Designing a minibinder for a molluscan Rieske domain-containing protein

Target, a Rieske domain-containing protein from Mollusca: MAQSTSEKRPVKKSERSSPLTDKIRARLSCDNLTLIWRPIGHYQELAKRRCQRIFAKPGKEYDLALFYHEMTFYVMSAWCTHMGGPLYEGEIEDYKGSCHVMCPWHAFMFDLKTGTNDIGLKQEVYPVKIEEGTVYVMYKYDLALHPFI

Starting binder: NMRAYRRINRLYLEIERATTVDEAARLYEKLVPIIRHHPSPKVRKVADNVADVAIQKMVELAKQQ

Modelled complex:
Amino acid sequence: MAQSTSEKRPVKKSERSSPLTDKIRARLSCDNLTLIWRPIGHYQELAKRRCQRIFAKPGKEYDLALFYHEMTFYVMSAWCTHMGGPLYEGEIEDYKGSCHVMCPWHAFMFDLKTGTNDIGLKQEVYPVKIEEGTVYVMYKYDLALHPFI
Amino acid sequence: NMRAYRRINRLYLEIERATTVDEAARLYEKLVPIIRHHPSPKVRKVADNVADVAIQKMVELAKQQ
Repeated sequence: MAQSTSEKRPVKKSERSSPLTDKIRARLSCDNLTLIWRPIGHYQELAKRRCQRIFAKPGKEYDLALFYHEMTFYVMSAWCTHMGGPLYEGEIEDYKGSCHVMCPWHAFMFDLKTGTNDIGLKQEVYPVKIEEGTVYVMYKYDLALHPFI
Repeated sequence: NMRAYRRINRLYLEIERATTVDEAARLYEKLVPIIRHHPSPKVRKVADNVADVAIQKMVELAKQQ
């Protein structure tokens, strides 16, 4: 599994703080703008459902779909690139030697590993890891199992 | 249910390319047995979704013809 960490950004230490510098620093300290490993829950609980929605803090268009198939977690954007169908309400099926999710609107199928489809549609997929029982997704926004509201 | 989902998706693509009401109606008719008789409720629902697209396509084409 590829491991990604946030790199420290250079910070000018010899300057007085300015309003612009403070604004930039505040944005960089907000985890909602940094691509890092985001925890989404414990693997035993998450493994209870084959398909489920993961909520993103900025709003529903950034939500993800979490899939569990054959002891492995997969993550892609929640919404079918065709017309926005909810992939987390779909069904996982083996197809051409690989597992796919079927979108429940028009039956487009996306490879869980690559996000690719037979006619050239593409879902964005995100790296997943499990560390000390917690499942993490590499994502730039805070994630939760329930709506942020 | 993979064979059924592939068939439904293929029919969807043909519906989108249809150019006459009769063509869209014939494609709709191919979905009806799946909607009524397939043993999987999920397959029946997806087929019903695509059948609604066929109906909308027939209406659209009738306005053009």

All structures and binding effects described here are predicted by computation, not measured in a laboratory.

1. What does M2Y+Y12A do to the binder's first helix? Met2 rests against target Glu93 and Tyr95, while Tyr12 hydrogen-bonds to target His82 and touches His106 and Phe108. Result: The variant greatly underperforms the starting design in silico and has no reliable pose. Losing the Tyr12 ring is a plausible cause, though M2Y may contribute.

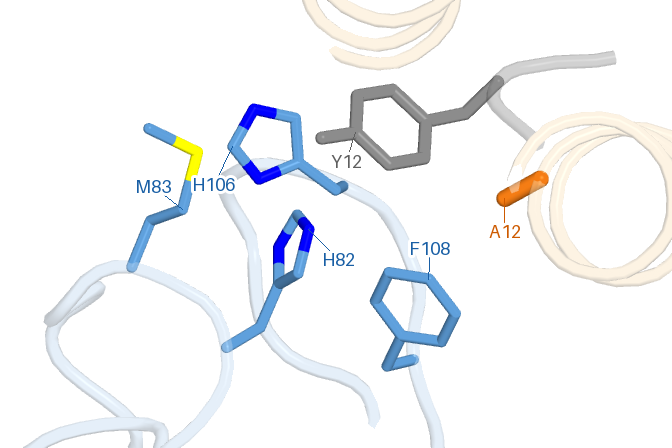
Y12A near target His82, His106 and Phe108, with the old side chain gray, the new one orange and target residues blue. Here and below, any dashes link polar atoms that lie close in one sampled model; the text counts only contacts that most of the models share.

2. How does M2F+R6K+N9S fare? Binder Met2 touches target Glu93 and Tyr95, Arg6 touches Tyr95, and Asn9 hydrogen-bonds to the target's His106 backbone. Result: The modelled interface improves, making this the running best. Phe2 lies against target Tyr95, His100 and Met109, its backbone bonding to Glu93. Lys6 forms a salt bridge with target Asp118, and Ser9 gives up the hydrogen bond but still touches target Ala107 and Phe108. Aromatic packing and charge pairing may both help.

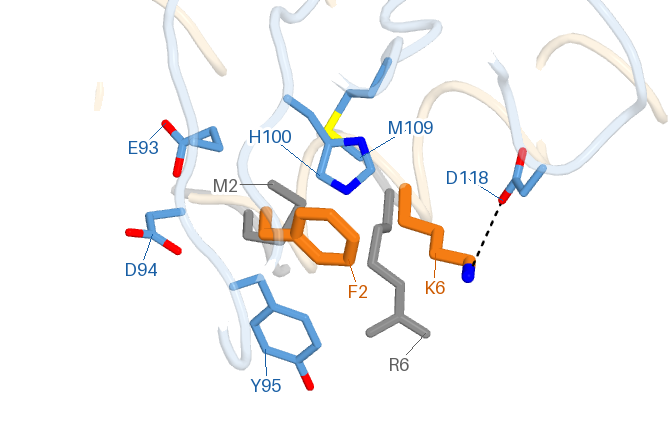
M2F+R6K near target Glu93, Tyr95, His100, Met109 and Asp118.

3. What follows from F2M+K6R+N49K? The first two edits reverse the Phe2 and Lys6 changes just made; Asn49, in the binder's third helix, hydrogen-bonds to the target's Pro104 backbone. Result: The predicted effect is strongly negative. Met2 keeps similar packing and Arg6 keeps the salt bridge, while Lys49 leans on target Trp105. Hydrogen bonds to target Glu91, Glu93 and Pro104 are lost, which may explain the decline.

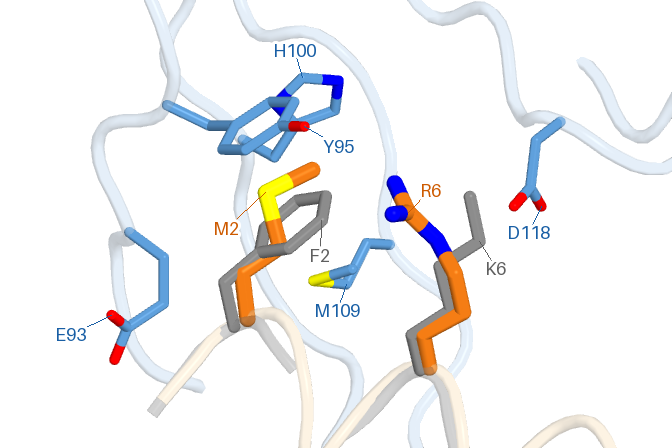
F2M+K6R beside target Tyr95, His100, Met109 and Asp118.

4. What happens with F2I+Y5K+K6L? Between the packed Phe2 and the salt-bridged Lys6, binder Tyr5 hydrogen-bonds to target Glu91 and touches Glu93, Met102, Ala107 and Met109. Result: The calculation heavily disfavors the variant and cannot place it with confidence. Removing two rings and a salt bridge probably strips away too much support.

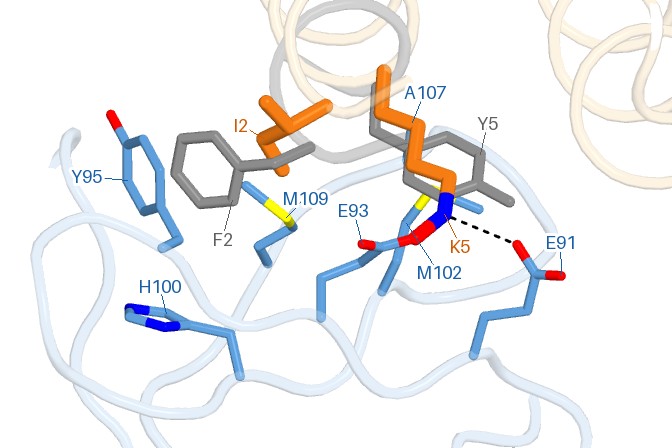
F2I+Y5K among target Glu91, Tyr95, Met102 and Met109.

5. How does Y5D+K6Q+V46I compare? Binder Tyr5 and Lys6 pair with target Glu91 and Asp118, and third-helix Val46 sits against target Pro104, His106 and Ala107. Result: The modelled interface deteriorates sharply. Asp5 has no lasting contact, and binder Asn1 and Phe2 lose their bonds to target Glu93. Gln6 bonds to target Tyr95, while Ile46 trades target His106 for Met102. The nearby target glutamates may repel aspartate.

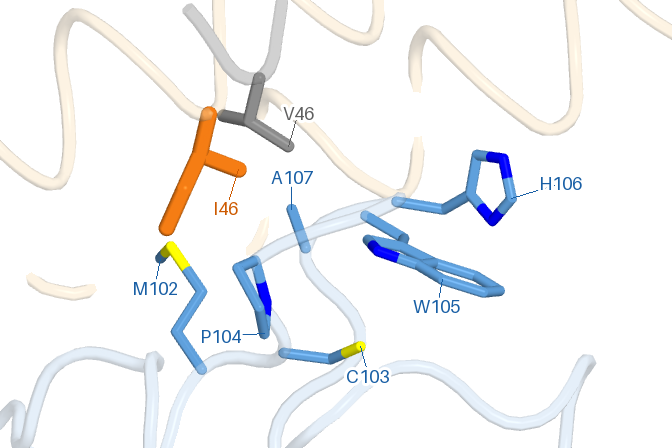
V46I near target Met102, Pro104, His106 and Ala107.

6. What is the effect of F2E+Y5L? Binder Phe2 covers target Tyr95 and His100, Tyr5 covers target Met102, and both reach Met109. Result: The pair is predicted to destabilize the complex severely, and no dependable pose emerges. Glutamate likely suits the neighborhood of target Glu93 poorly, and leucine lacks tyrosine's broad, flat face.

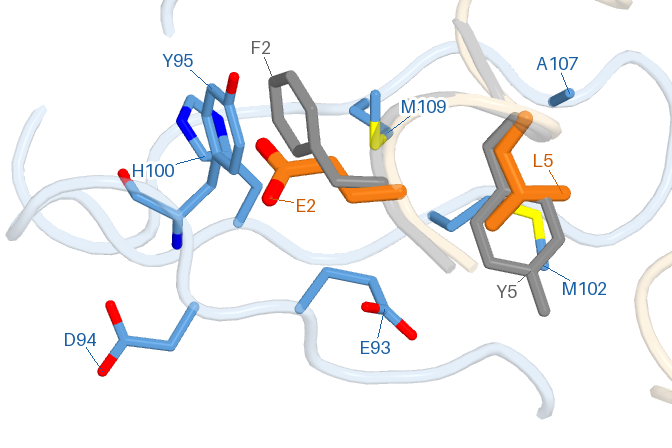
F2E+Y5L overlaid on the earlier pose, near target Glu93, Tyr95 and Met109.

7. What about F2E+Y5L+S9N? Besides replacing the same rings, this restores asparagine where binder Ser9 touches target Ala107 and Phe108. Result: It underperforms the running best by a wide margin in silico, with uncertain placement. Asparagine, which made a hydrogen bond in the starting design, apparently cannot compensate for the other edits.

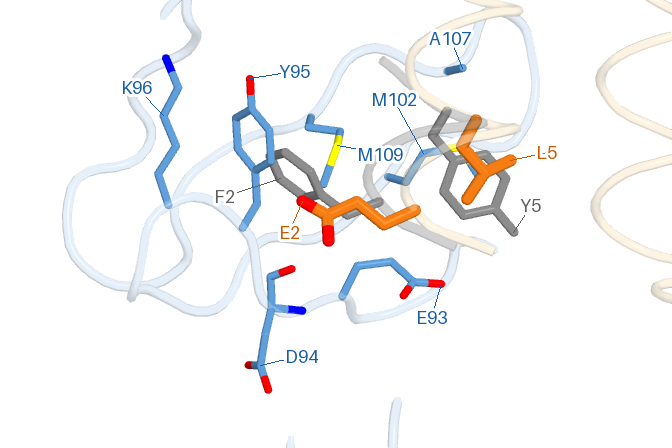
F2E+Y5L beside target Glu93, Tyr95, Met102 and Met109.

8. Where does K6R+K42A lead? Binder Lys6 forms the salt bridge to target Asp118, and third-helix Lys42 lies against target Glu91. Result: The variant outperforms the running best in silico and replaces it. Ala42 still touches target Glu91, Arg6 only grazes target Tyr95, Met109 and Asp118, and binder Val46 gains target Met102. Binder Phe2 and Tyr5 lose their hydrogen bonds, so the contacts do not readily explain the gain.

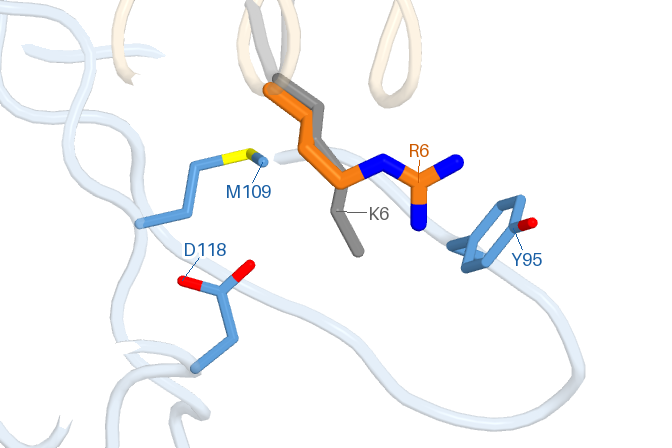
K6R near target Tyr95, Met109 and Asp118.

9. How does the first helix respond to R3L+Y12R+L13Y? Arg3 brushes target Tyr95, Tyr12 bonds to target His82, and Leu13 nestles against target Phe108 and Ile119. Result: The predicted effect is large and negative, with no trustworthy pose. Arginine may replace the ring poorly, and tyrosine may crowd the leucine's site.

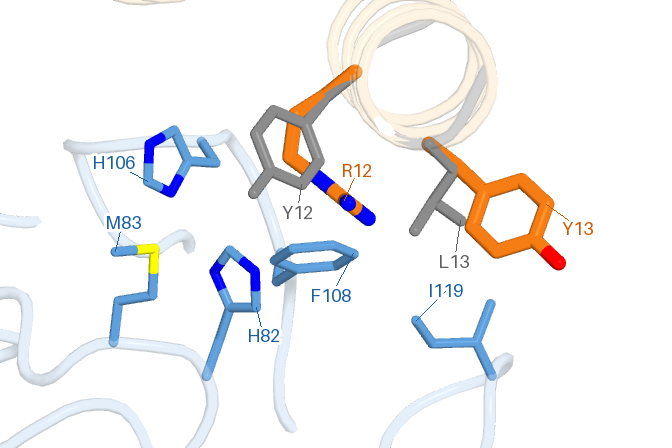
Y12R+L13Y overlaid on the earlier pose, near target His82, Phe108 and Ile119.

10. What does Y5G+L13F bring? Binder Tyr5 now contacts target Glu93, Met102 and Met109, while Leu13 meets target Phe108 and Ile119. Result: The edits are strongly disfavored by the calculation, leaving the binder's position unresolved. Glycine removes the side chain and tends to loosen helices, a likely cost whatever Phe13 does.

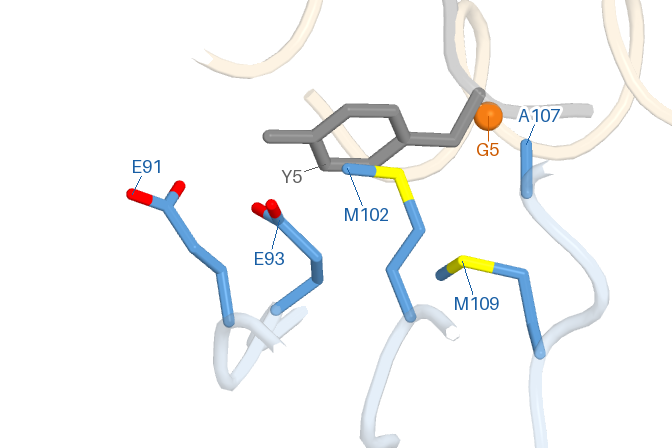
Y5G beside target Glu93, Met102 and Met109.

11. How does I8L+R10F+L13M play out? On the first helix, Ile8 touches target Ala107, Arg10 forms a salt bridge with target Asp118, and Leu13 meets target Phe108 and Ile119. Result: The modelled interface deteriorates markedly. Met13 keeps leucine's partners, but Leu8 and Phe10 make only glancing contacts, and binder Val46 and Val50 lose target His106. Looser packing and the loss of Arg10 may be responsible, even though binder Arg6 takes over the salt bridge.

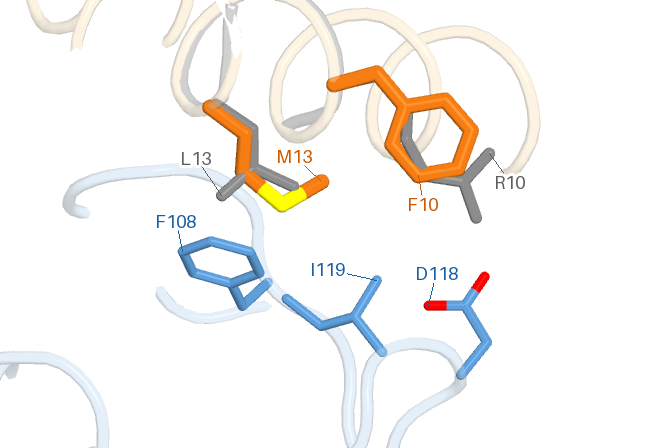
R10F+L13M near target Phe108, Asp118 and Ile119.

12. What comes of S9T+V50H? Binder Ser9 sits against target Ala107 and Phe108, and third-helix Val50 against target His106. Result: These edits are predicted to destabilize the complex greatly, and no clear pose is found. Both add bulk beside the same stretch of target, which suggests limited room there.

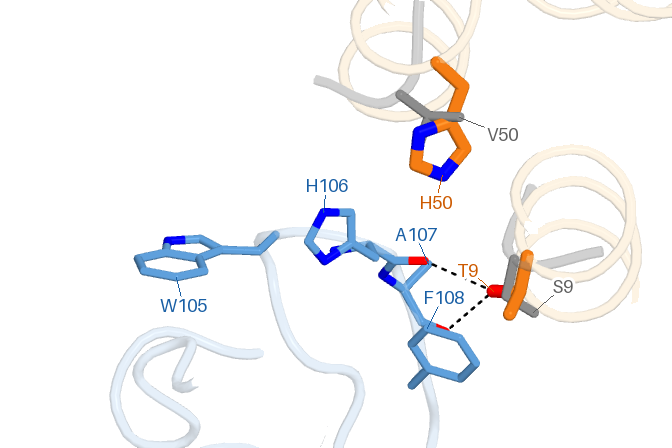
S9T+V50H along target Trp105, His106, Ala107 and Phe108.

13. What changes with F2M+Y5L+A42R? Binder Phe2 and Tyr5 share target Glu93 and Met109, while Ala42 touches target Glu91. Result: In silico, the variant underperforms badly and cannot be reliably positioned. Any attraction between the new arginine and target Glu91 seems insufficient to offset two missing rings.

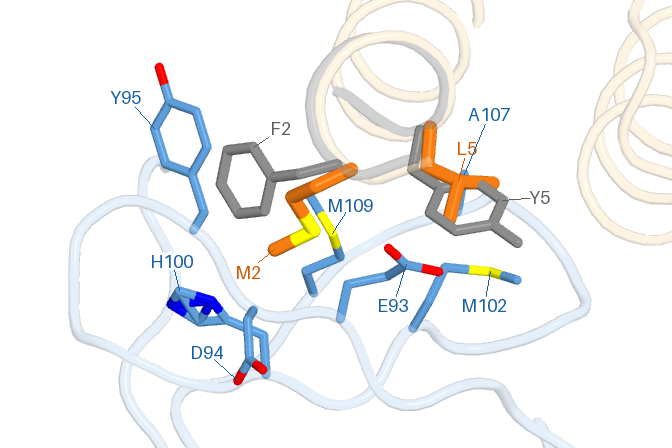
F2M+Y5L overlaid on the earlier pose, near target Tyr95, Met102 and Met109.

14. How does R6Q+I8L+Y12F turn out? Binder Arg6 skims target Asp118, Ile8 touches target Ala107, and Tyr12 hydrogen-bonds to target His82. Result: The calculation strongly disfavors it. Gln6 bonds to target Asp118, Leu8 makes only faint contact, and binder Val50 loses target His106. Phe12 keeps the ring's packing without the hydrogen bond. The hydroxyl may therefore matter, although I8L, shared with trial 11, could also be at fault.

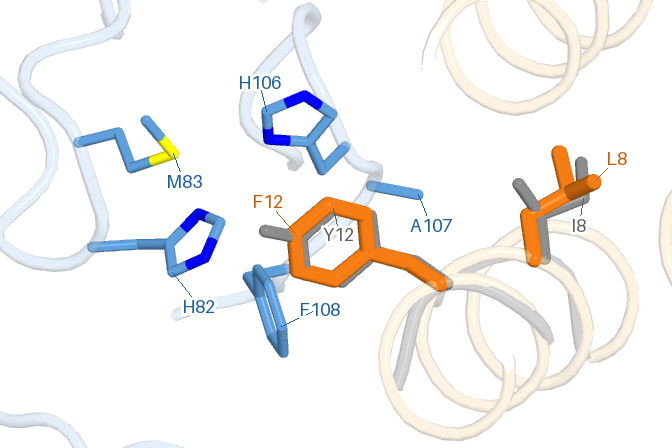
I8L+Y12F near target His82, His106, Ala107 and Phe108.

15. What does Y5M+S9I+V50L do? Binder Tyr5 covers target Met102 and Met109, Ser9 meets target Ala107 and Phe108, and Val50 meets target His106. Result: A strongly negative effect is predicted, without a credible pose. As in trial 12, larger residues at binder positions 9 and 50 may cause crowding, here alongside the loss of a ring.

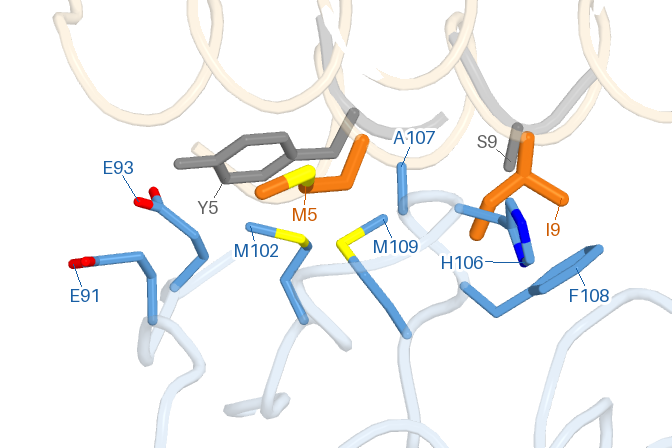
Y5M+S9I overlaid on the earlier pose, near target Met102, Ala107, Phe108 and Met109.

16. Which way does R10Y+A42K go? Binder Arg10 pairs with target Asp118, and Ala42 rests on target Glu91. Result: The variant underperforms in silico. Tyr10 hydrogen-bonds to target Asp118, Lys42 to the target's Gly90 backbone and binder Tyr5 to target Glu91, while binder Val46 loses target Met102. The new bonds may not repay the lost salt bridge and packing.

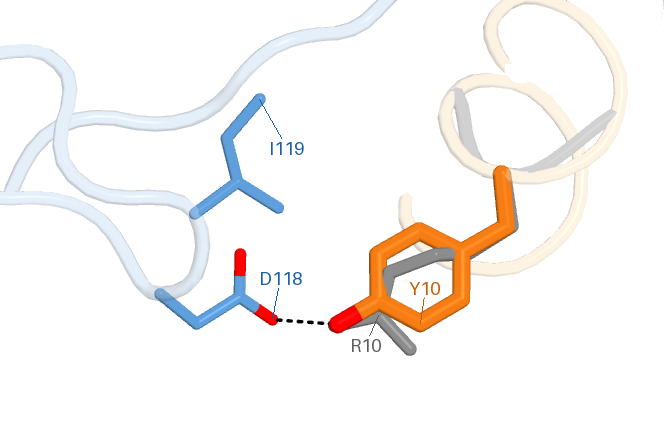
R10Y beside target Asp118 and Ile119.

17. How does R3M+A42M+V46S fare? Binder Arg3 grazes target Tyr95, Ala42 touches target Glu91, and Val46 fits among target Met102, Pro104, His106 and Ala107. Result: The predicted effect is negative. Met3 lies against target Tyr95, and Met42 against target Glu91 and Met102. Ser46 exchanges valine's packing for a hydrogen bond to the target's Pro104 backbone, plausibly a poor trade at a largely nonpolar site.

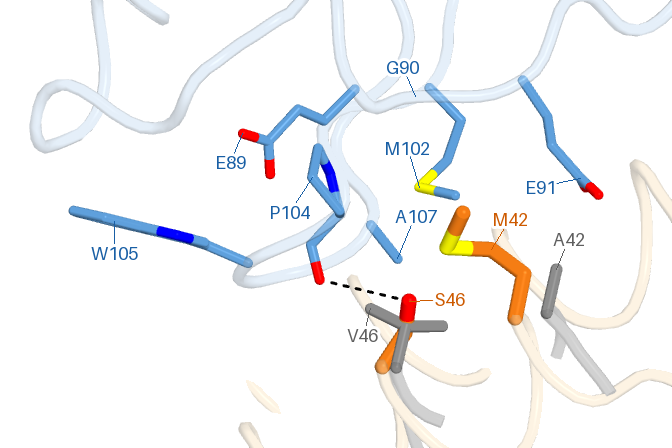
A42M+V46S near target Glu91, Met102, Pro104 and Ala107.

The overall best design comes from trial 8 and greatly outperforms the start in silico. It carries M2F+N9S+K42A, with position 6 back at its original arginine.

Final binder: NFRAYRRISRLYLEIERATTVDEAARLYEKLVPIIRHHPSPAVRKVADNVADVAIQKMVELAKQQ

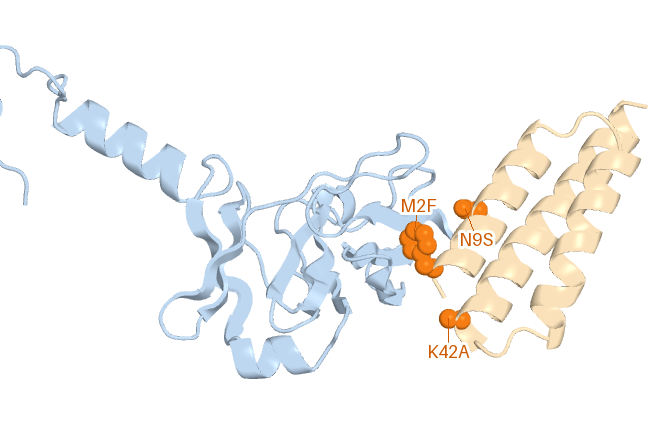
The whole final complex, with the target pale blue, the binder pale orange and side chains that differ from the start as orange spheres.

What does this target want from a binder? Edits always came in groups, so preferences at single positions are inferences. The predictions favor three aromatic residues along the first helix: Phe2 against target Tyr95, His100 and Met109; Tyr5 against target Glu93, Met102 and Met109; and Tyr12 against target His106 and Phe108, with a hydrogen bond to His82.

Around these rings, the predictions favor a small Ser9 beside target Ala107 and Phe108, aliphatic Ile8 and Leu13, and a positive Arg10 facing target Asp118. On the third helix they favor a small Ala42, compact nonpolar Val46 and Val50 near target His106, and Asn49 bonded to the target's Pro104 backbone.

They disfavor designs that remove the rings, put acidic residues at binder positions 2 or 5, or enlarge positions 9 and 50. Extra hydrogen bonds alone are a poor guide: the one from binder Tyr5 to target Glu91 is absent from the best design and returns in several that underperform it in silico.